# Antibody Fv design against an Armatimonadota MoaD/ThiS family protein

This site asks a binder to handle two kinds of chemistry side by side: an exposed patch of aromatic and aliphatic side chains, and an acidic loop. The target is a MoaD/ThiS family protein from an Armatimonadota bacterium, and the binder is an antibody Fv. All structures and binding effects here are computed, not measured.

Target sequence: MDAMKVEVRLFGSLREYLPQDARGHRAFVELDDGSTVHSLLQRLGVPNISYVVTVNDEAVDALHQLQDGDVVSVFPPIAGG

Starting Fv: VH: QVQLVQSGAEVKKPGSSVKVSCKASGGTINNFTISWVRQAPGQGLEWMGWILKVFDRTNYAQKFQGRVIITADESSNTAYMELNSLKSEDTAVYYCAKTKNPQFNGEPHAGFGAMDIWGQGTMVTVSS VL: DIVLTQTPLSLPVSLGDQASISCRSSQSVLNSNGNNYLHWYLQKPGQSPKLLIYKASNRESGVPDRFSGSGSGTDFTLKISRVEAEDLGVYFCSQDIKISSITFGAGTKLELK

Folding the sequences together gives this model.
Amino acid sequence: MDAMKVEVRLFGSLREYLPQDARGHRAFVELDDGSTVHSLLQRLGVPNISYVVTVNDEAVDALHQLQDGDVVSVFPPIAGG
Amino acid sequence: QVQLVQSGAEVKKPGSSVKVSCKASGGTINNFTISWVRQAPGQGLEWMGWILKVFDRTNYAQKFQGRVIITADESSNTAYMELNSLKSEDTAVYYCAKTKNPQFNGEPHAGFGAMDIWGQGTMVTVSS
Amino acid sequence: DIVLTQTPLSLPVSLGDQASISCRSSQSVLNSNGNNYLHWYLQKPGQSPKLLIYKASNRESGVPDRFSGSGSGTDFTLKISRVEAEDLGVYFCSQDIKISSITFGAGTKLELK
Repeated sequence: MDAMKVEVRLFGSLREYLPQDARGHRAFVELDDGSTVHSLLQRLGVPNISYVVTVNDEAVDALHQLQDGDVVSVFPPIAGG
Repeated sequence: QVQLVQSGAEVKKPGSSVKVSCKASGGTINNFTISWVRQAPGQGLEWMGWILKVFDRTNYAQKFQGRVIITADESSNTAYMELNSLKSEDTAVYYCAKTKNPQFNGEPHAGFGAMDIWGQGTMVTVSS
Repeated sequence: DIVLTQTPLSLPVSLGDQASISCRSSQSVLNSNGNNYLHWYLQKPGQSPKLLIYKASNRESGVPDRFSGSGSGTDFTLKISRVEAEDLGVYFCSQDIKISSITFGAGTKLELK
């Protein structure tokens, strides 16, 4: 089974969904080849809420296919409007 | 309505540092993405970096990496930009600006976007 | 970094003329979500820049309908249907398709003949 590794960064209230071995906002997650942003977030238990995801600093949708070495950042909604 | 008011003009010597403040009203700076943009006399706009304090996240333009420090203080509702090792080519007007927040219009917030509110600008003159 | 090339750099007009300003991007600024992360600003003499158009074609609140934006991917246009005196100044396009690198075009000066 081929695996890839991505860096995940969860911000704000989403930090509680990081693995126990996370450092600050970030952790490394192993995924099967062909995994998407959706697969990653389900793996982490992130609830299906309105958030923004970037991969290598570019906004993506949940169907975006991840590649080995990708940096995935997830931002929750910000109150205030 | 959101307003951004910047600190006054500064005259600095080469090799020194400057720290420009940007005080917000009509909103909480913690929840804004605040960019810093400069404009040398007679020239265009140059993005320096941004901060989104609620997530403790900053990004710096590669040109300024290592010389610029962008911070925000929630209690004073103020963002700061500090530029070190000043040179004469750093003479410019320095602006702070808030990005348009898509979540205020029901879209997901990415912490980025068009800069819809700008401070009045702070002239920094580096005289040799 | 993504380079934005504006043409023309100087656009002399008479009041009442149509004006058209181009911004060409070295890489696409169209996101898979359908949005173009390209914006237009006007800087009037002695003033801070002011947002006119965001995401290629959306007029900011308070911007007159004589301003319109169009384009997608790499080629974008700002049009002014009838230039008024308060429209004079320097127009900048800007992009933020990636949050780590925001860039501006060099500007187009709209000025009287």

HC and LC mark the binder's heavy- and light-chain residues, and residues without a prefix belong to the target. Numbering is sequential along each chain rather than following an antibody scheme. Each variant is built on and compared with the reference, the best design so far.

## 1. LC p.Ser100Tyr

LC Ser100, in CDR-L3, hydrogen-bonds to Asp57. The binding outlook for p.Ser100Tyr is likely negative, and the reference stands. No reliable pose emerges, but a bulky ring may be unable to place its hydroxyl where serine does.

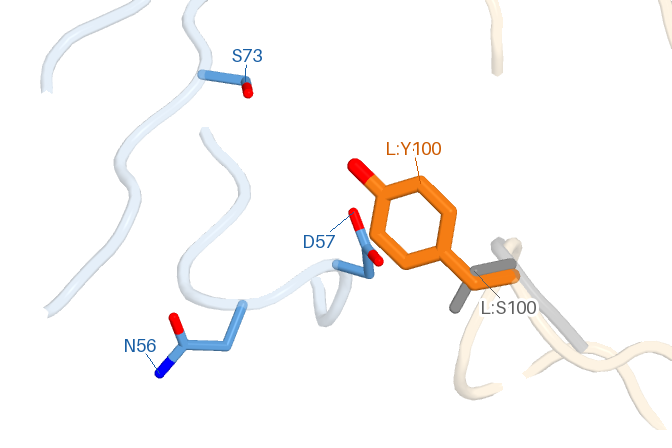
LC p.Ser100Tyr overlaid on the reference pose near Asn56, Asp57 and Ser73, with the old side chain gray, the new one orange and target residues blue. Throughout, dashed lines are the polar contacts of just the one model drawn; the text follows the consensus of the predictions, so the two can differ.

## 2. HC p.Phe104Tyr and LC p.Ile99Lys

HC Phe104, in CDR-H3, rests on Gly81. LC Ile99, in CDR-L3, lies against Asp57 and shares a backbone hydrogen bond with it. This variant is predicted to bind worse and is dropped. Its pose is too uncertain to implicate either mutation.

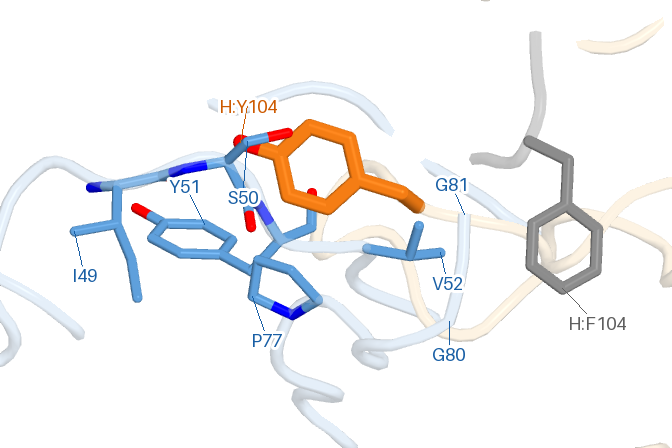
HC p.Phe104Tyr overlaid on the reference pose, near Ser50, Tyr51, Pro77 and Gly81.

## 3. HC p.Asn31Trp and LC p.Ser100Phe

HC Asn31, in CDR-H1, touches Ile78 and hydrogen-bonds to the Ala79 backbone, while LC Ser100 bonds to Asp57. The pair is expected to weaken binding and is not kept. The pose is unresolved, though trading small polar groups for large rings plausibly costs their hydrogen bonds.

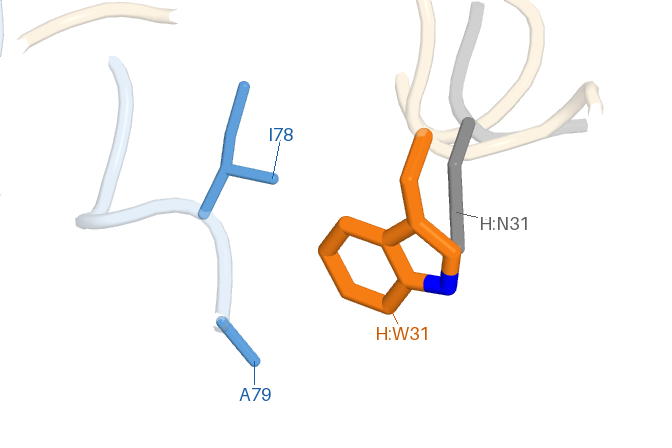
HC p.Asn31Trp with Ile78 and Ala79.

## 4. HC p.Val54Ala and LC p.Ile99Met

HC Val54, in CDR-H2, grazes Ile78, and LC Ile99 sits against Asp57. The computed call is unfavorable, so the reference stays. Without a dependable pose, the cause remains open.

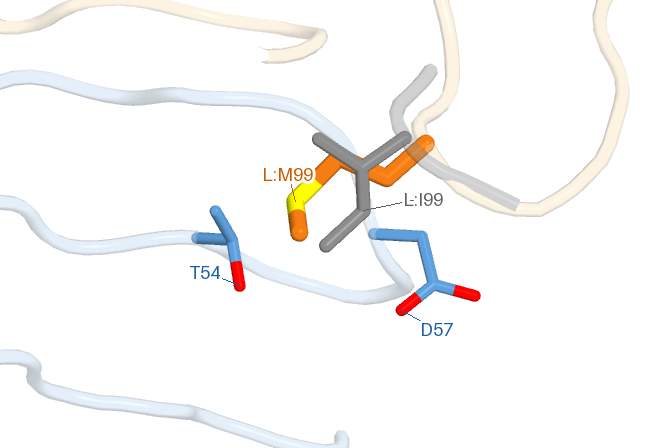
LC p.Ile99Met with Thr54 and Asp57.

## 5. HC p.Asn31Trp and LC p.Lys98Gln

HC Asn31 contacts Ile78 and Ala79, and LC Lys98, in CDR-L3, leans on Glu58. The outlook for binding is likely negative, and neither mutation is retained. The variant cannot be placed with confidence. Removing a positive charge beside the acidic loop could contribute, as could tryptophan's bulk.

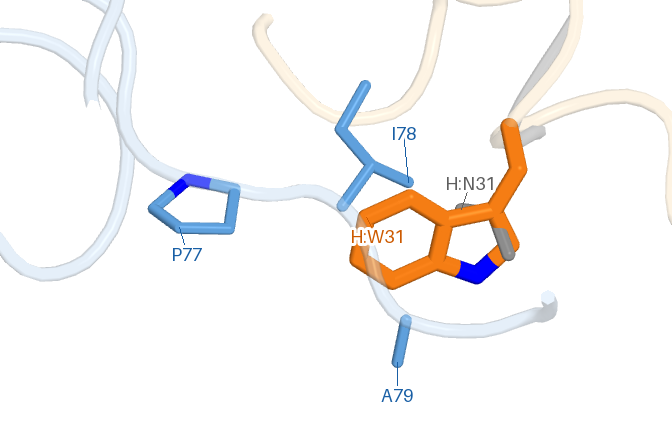
HC p.Asn31Trp overlaid on the reference pose near Pro77, Ile78 and Ala79.

## 6. HC p.Phe112Leu

HC Phe112, in CDR-H3, only brushes Thr54. The leucine variant is predicted to bind worse and is set aside. No trustworthy pose results, and so faint a contact does not explain the loss. The ring may help shape its own loop.

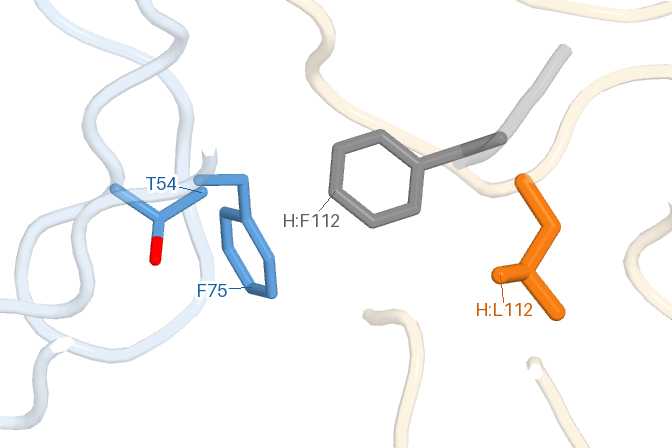
HC p.Phe112Leu with Thr54 and Phe75.

## 7. HC p.His109Tyr and LC p.Ile97Leu

HC His109, in CDR-H3, packs against Ile78, and LC Ile97, in CDR-L3, against Glu58. Together the mutations are expected to improve binding, and this variant becomes the reference.

HC Tyr109 meets Val52 and Ala59 instead, LC Leu97 stays on Glu58, and HC Leu52 leaves Ile78. The larger ring may cover nonpolar surface better, although this variant does not separate the mutations.

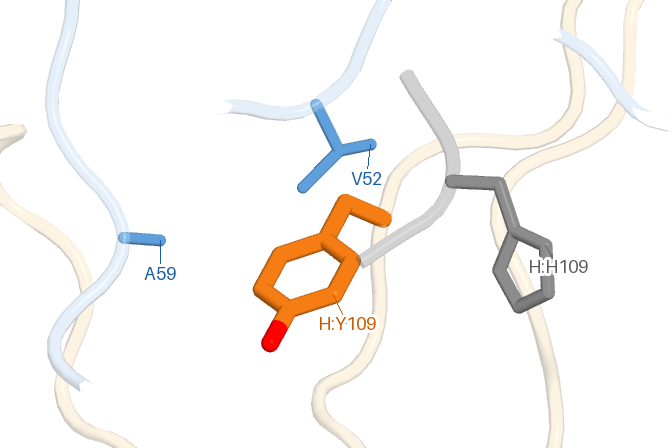
HC p.His109Tyr with Val52 and Ala59, the old binder overlaid on the new pose.

## 8. HC p.Phe55Ser

HC Phe55, in CDR-H2, covers Phe11, Gly12, Phe75, Pro76 and Ile78. The predicted effect of serine is unfavorable, and the reference is unchanged.

HC Ser55 reaches only Phe11, and HC Leu52 replaces HC Val54 against Ile78. A small polar side chain probably leaves much of this hydrophobic patch uncovered.

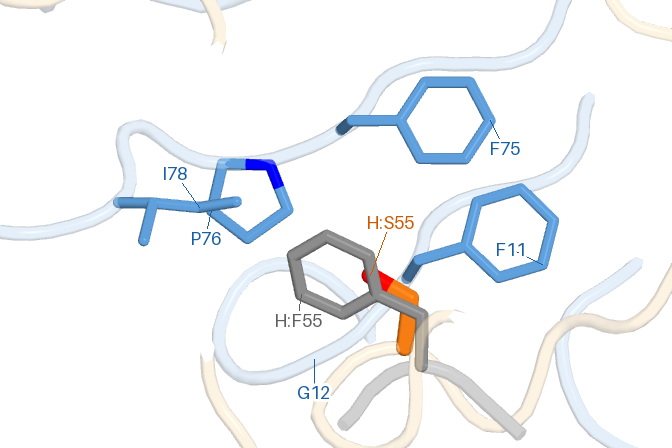
HC p.Phe55Ser with Phe11, Gly12, Phe75, Pro76 and Ile78.

## 9. HC p.Arg57Leu

HC Arg57, in CDR-H2, touches Phe11 and forms a salt bridge with the target's Asp57, but also lies near the like-charged Arg9. The binding outlook is likely positive, by a large margin, and the variant is the new reference.

HC Leu57 nestles against Phe11 and Phe75, and HC Leu52 returns to Ile78. Nonpolar packing and relief from charge repulsion apparently outweigh the lost salt bridge.

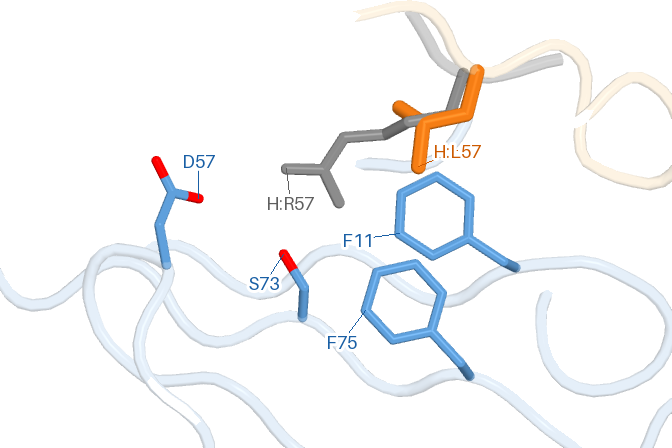
HC p.Arg57Leu with the target's Phe11, Asp57, Ser73 and Phe75.

## 10. HC p.Asn31Trp and HC p.Leu52Ala

HC Asn31 and HC Leu52, the latter in CDR-H2, both touch Ile78. This variant is modelled as binding worse and is discarded.

HC Trp31 still meets Ile78, as HC Phe104 now does, but HC Ala52 makes no lasting contact and HC Phe55 slips off Gly12. Either mutation could be disturbing the packing on the hydrophobic patch.

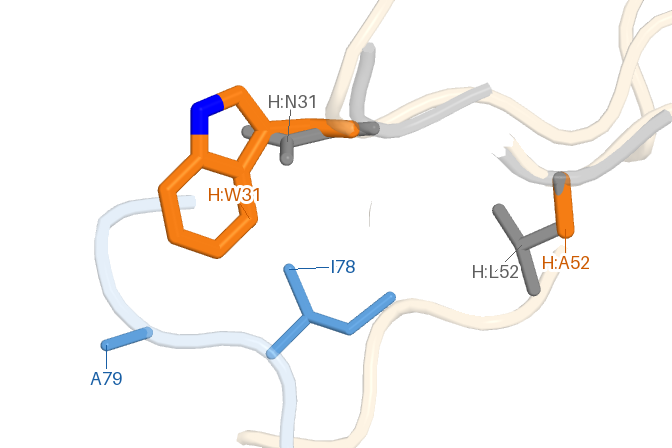
HC p.Asn31Trp and HC p.Leu52Ala with Ile78 and Ala79.

## 11. HC p.Phe55Val and HC p.Phe104Val

HC Phe55 spans the hydrophobic patch, and HC Phe104 rests on Gly80 in this reference. The valines are expected to weaken binding greatly and are not kept.

HC Val104 keeps Gly80. HC Val55 holds Phe11, Phe75 and Pro76 but misses Gly12 and Ile78, and LC Ser100 stops packing on Asp57. Valine looks too short for HC position 55, though both mutations may contribute.

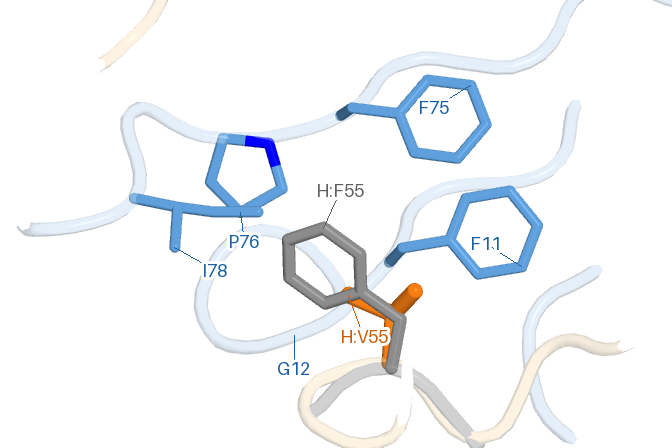
HC p.Phe55Val with Phe11, Gly12, Phe75, Pro76 and Ile78.

## 12. HC p.Pro102Glu and HC p.Phe104Lys

Within CDR-H3, HC Pro102 has no stable target contact and HC Phe104 touches Gly80. The computed call is favorable, and this variant takes over as the reference.

The pose shifts. HC Glu102 stays off the target, while HC Lys104 hydrogen-bonds to the Tyr51 backbone. HC Glu107 settles on Pro77, HC Pro108 makes a backbone hydrogen bond with Ile78, and HC Tyr109 bonds to the Ser50 backbone. HC Leu52 loses Ile78, HC Tyr109 loses Ala59 and LC Lys98 loses Glu58.

Lysine's amine suits an exposed carbonyl, and removing proline may let the loop rearrange. The gain cannot be assigned to either alone.

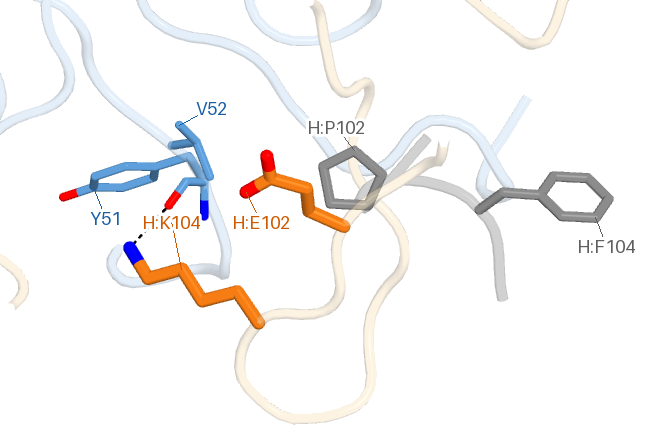
HC p.Phe104Lys and HC p.Pro102Glu with Tyr51 and Val52, the old binder overlaid on the new pose.

## 13. LC p.Asn31Gln and LC p.Ile99Arg

LC Asn31, in CDR-L1, hydrogen-bonds to the Ala59 backbone, and LC Ile99 packs and bonds with Asp57. The binding outlook is likely negative, so the reference holds.

LC Gln31 touches Glu58 and Ala59 without the hydrogen bond. LC Arg99 keeps the backbone bond but packs on Thr54, forming no salt bridge. Both side chains may be too long for the original fit.

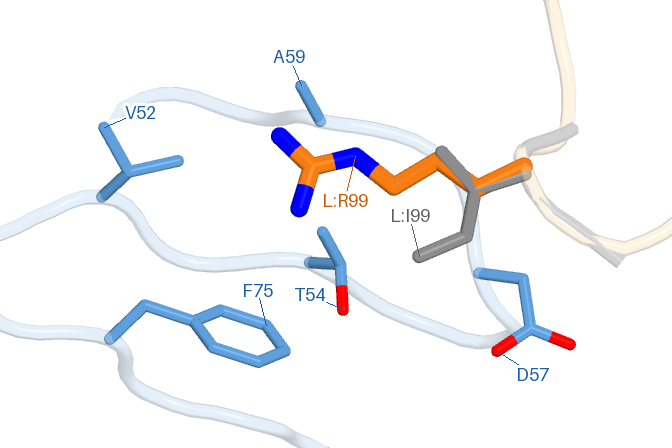
LC p.Ile99Arg with Val52, Thr54, Asp57, Ala59 and Phe75.

## 14. LC p.Ser100Leu

LC Ser100 both packs against Asp57 and hydrogen-bonds to it. The leucine variant is predicted to bind worse and is dropped.

LC Leu100 keeps only the packing. Alongside the tyrosine and phenylalanine variants, this suggests that Asp57 prefers a small hydrogen-bonding partner here.

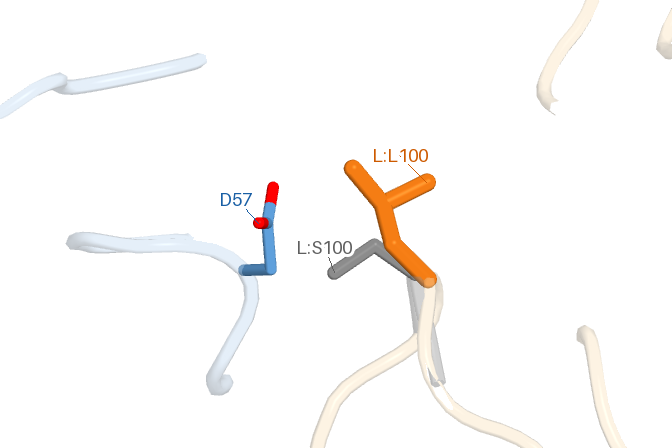
LC p.Ser100Leu with Asp57.

## 15. HC p.Phe55Leu and HC p.Tyr109Arg

HC Phe55 covers the hydrophobic patch. HC Tyr109 hydrogen-bonds to Ser50 and the Tyr51 backbone, packing against both and against Val52, Pro76 and Pro77. The pair is expected to weaken binding sharply and is not retained.

HC Leu55 loses only Gly12, but HC Arg109 has no persistent contact, and HC Lys104, Glu107 and Pro108 lose their holds on Tyr51, Pro77 and Ile78. HC Leu52 picks up Ile78 and HC Phe112 picks up Phe75. The tyrosine probably anchors CDR-H3, though its role is not isolated.

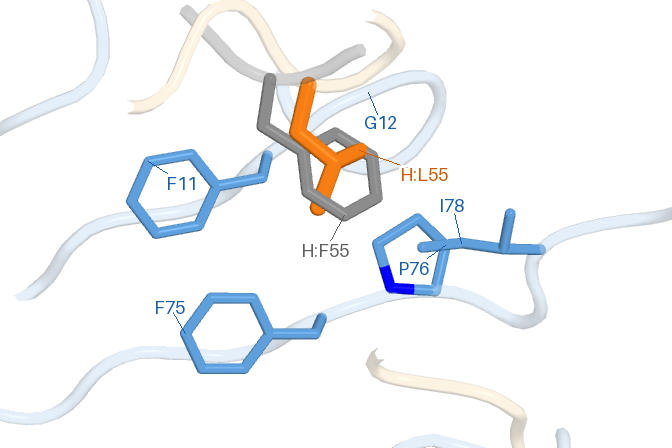
HC p.Phe55Leu with Phe11, Gly12, Phe75, Pro76 and Ile78.

## 16. LC p.Leu97Ile

LC Leu97 lies against Glu58, and this mutation restores the starting residue. The predicted effect is neutral, and leucine stays.

LC Ile97 makes the same contact, so branching seems unimportant. That hints that HC Tyr109 drove the gain in variant 7, although the background has since changed.

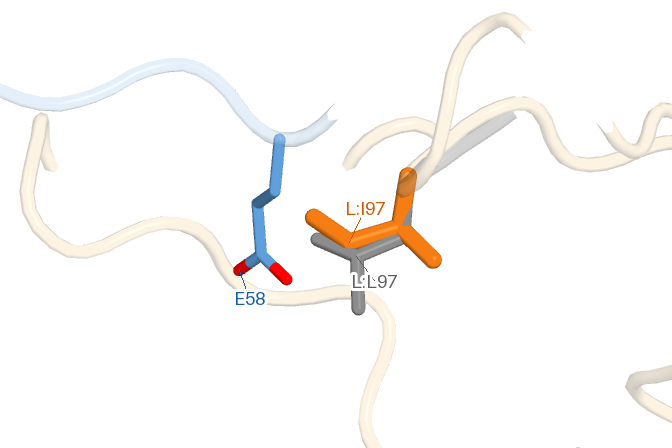
LC p.Leu97Ile with Glu58.

## 17. HC p.Asn31Asp

HC Asn31 now only skims Ile78. The binding outlook for aspartate is likely neutral, and asparagine stays.

HC Asp31 packs on Ile78. The side chains are similar in size, and this peripheral position appears to tolerate the charge.

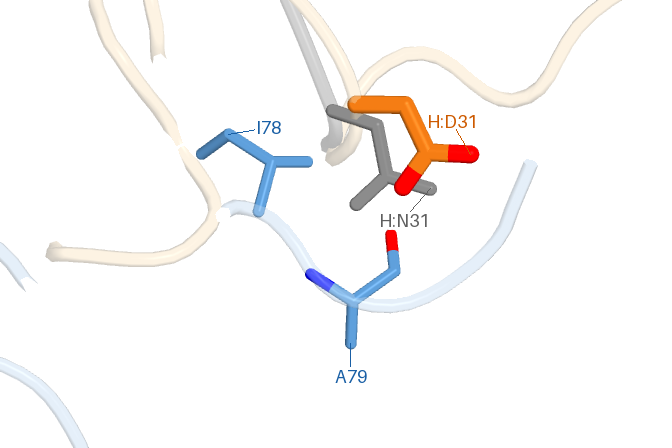
HC p.Asn31Asp with Ile78 and Ala79.

## Final design

The best design is variant 12, which carries HC p.Arg57Leu, p.Pro102Glu, p.Phe104Lys and p.His109Tyr, plus LC p.Ile97Leu. It is predicted to bind far better than the starting Fv, with a confidently modelled interface.

Final Fv: VH: QVQLVQSGAEVKKPGSSVKVSCKASGGTINNFTISWVRQAPGQGLEWMGWILKVFDLTNYAQKFQGRVIITADESSNTAYMELNSLKSEDTAVYYCAKTKNEQKNGEPYAGFGAMDIWGQGTMVTVSS VL: DIVLTQTPLSLPVSLGDQASISCRSSQSVLNSNGNNYLHWYLQKPGQSPKLLIYKASNRESGVPDRFSGSGSGTDFTLKISRVEAEDLGVYFCSQDLKISSITFGAGTKLELK

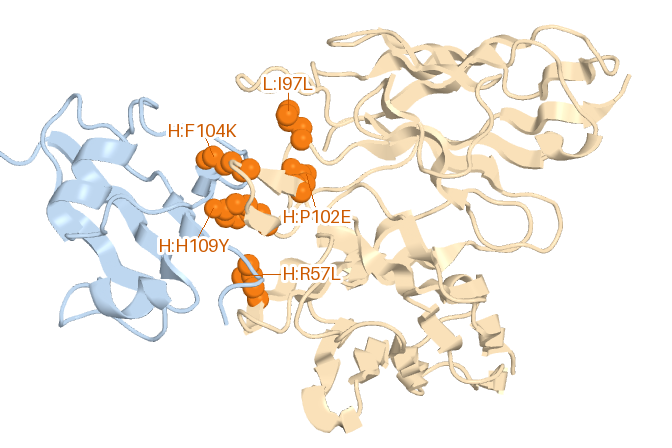
The final complex, with the target pale blue, the binder pale orange and side chains that differ from the start as orange spheres.

## What the target wants

On the hydrophobic patch, the predictions favor a broad aromatic ring at HC position 55 and leucine at HC position 57, against Phe11 and Phe75. Every smaller replacement for HC Phe55 appears in a variant that fares worse, and arginine near Arg9 is disfavored despite its salt bridge.

Around Ser50, Tyr51 and Pro77, they favor HC Tyr109, which combines ring packing with hydrogen bonding. HC Lys104, introduced together with HC Glu102, and the HC Pro108 backbone add bonds to the target's main chain. HC Phe112 is worth keeping despite its sparse contact.

Along the acidic loop, they favor compact hydrogen-bonding residues at LC Ser100 and LC Asn31, with LC Ile99 against Asp57 and either leucine or isoleucine at LC position 97. They argue against bulk at LC position 100. Long side chains at LC position 99 and tryptophan at HC position 31 also look best avoided, although these appear only alongside other mutations.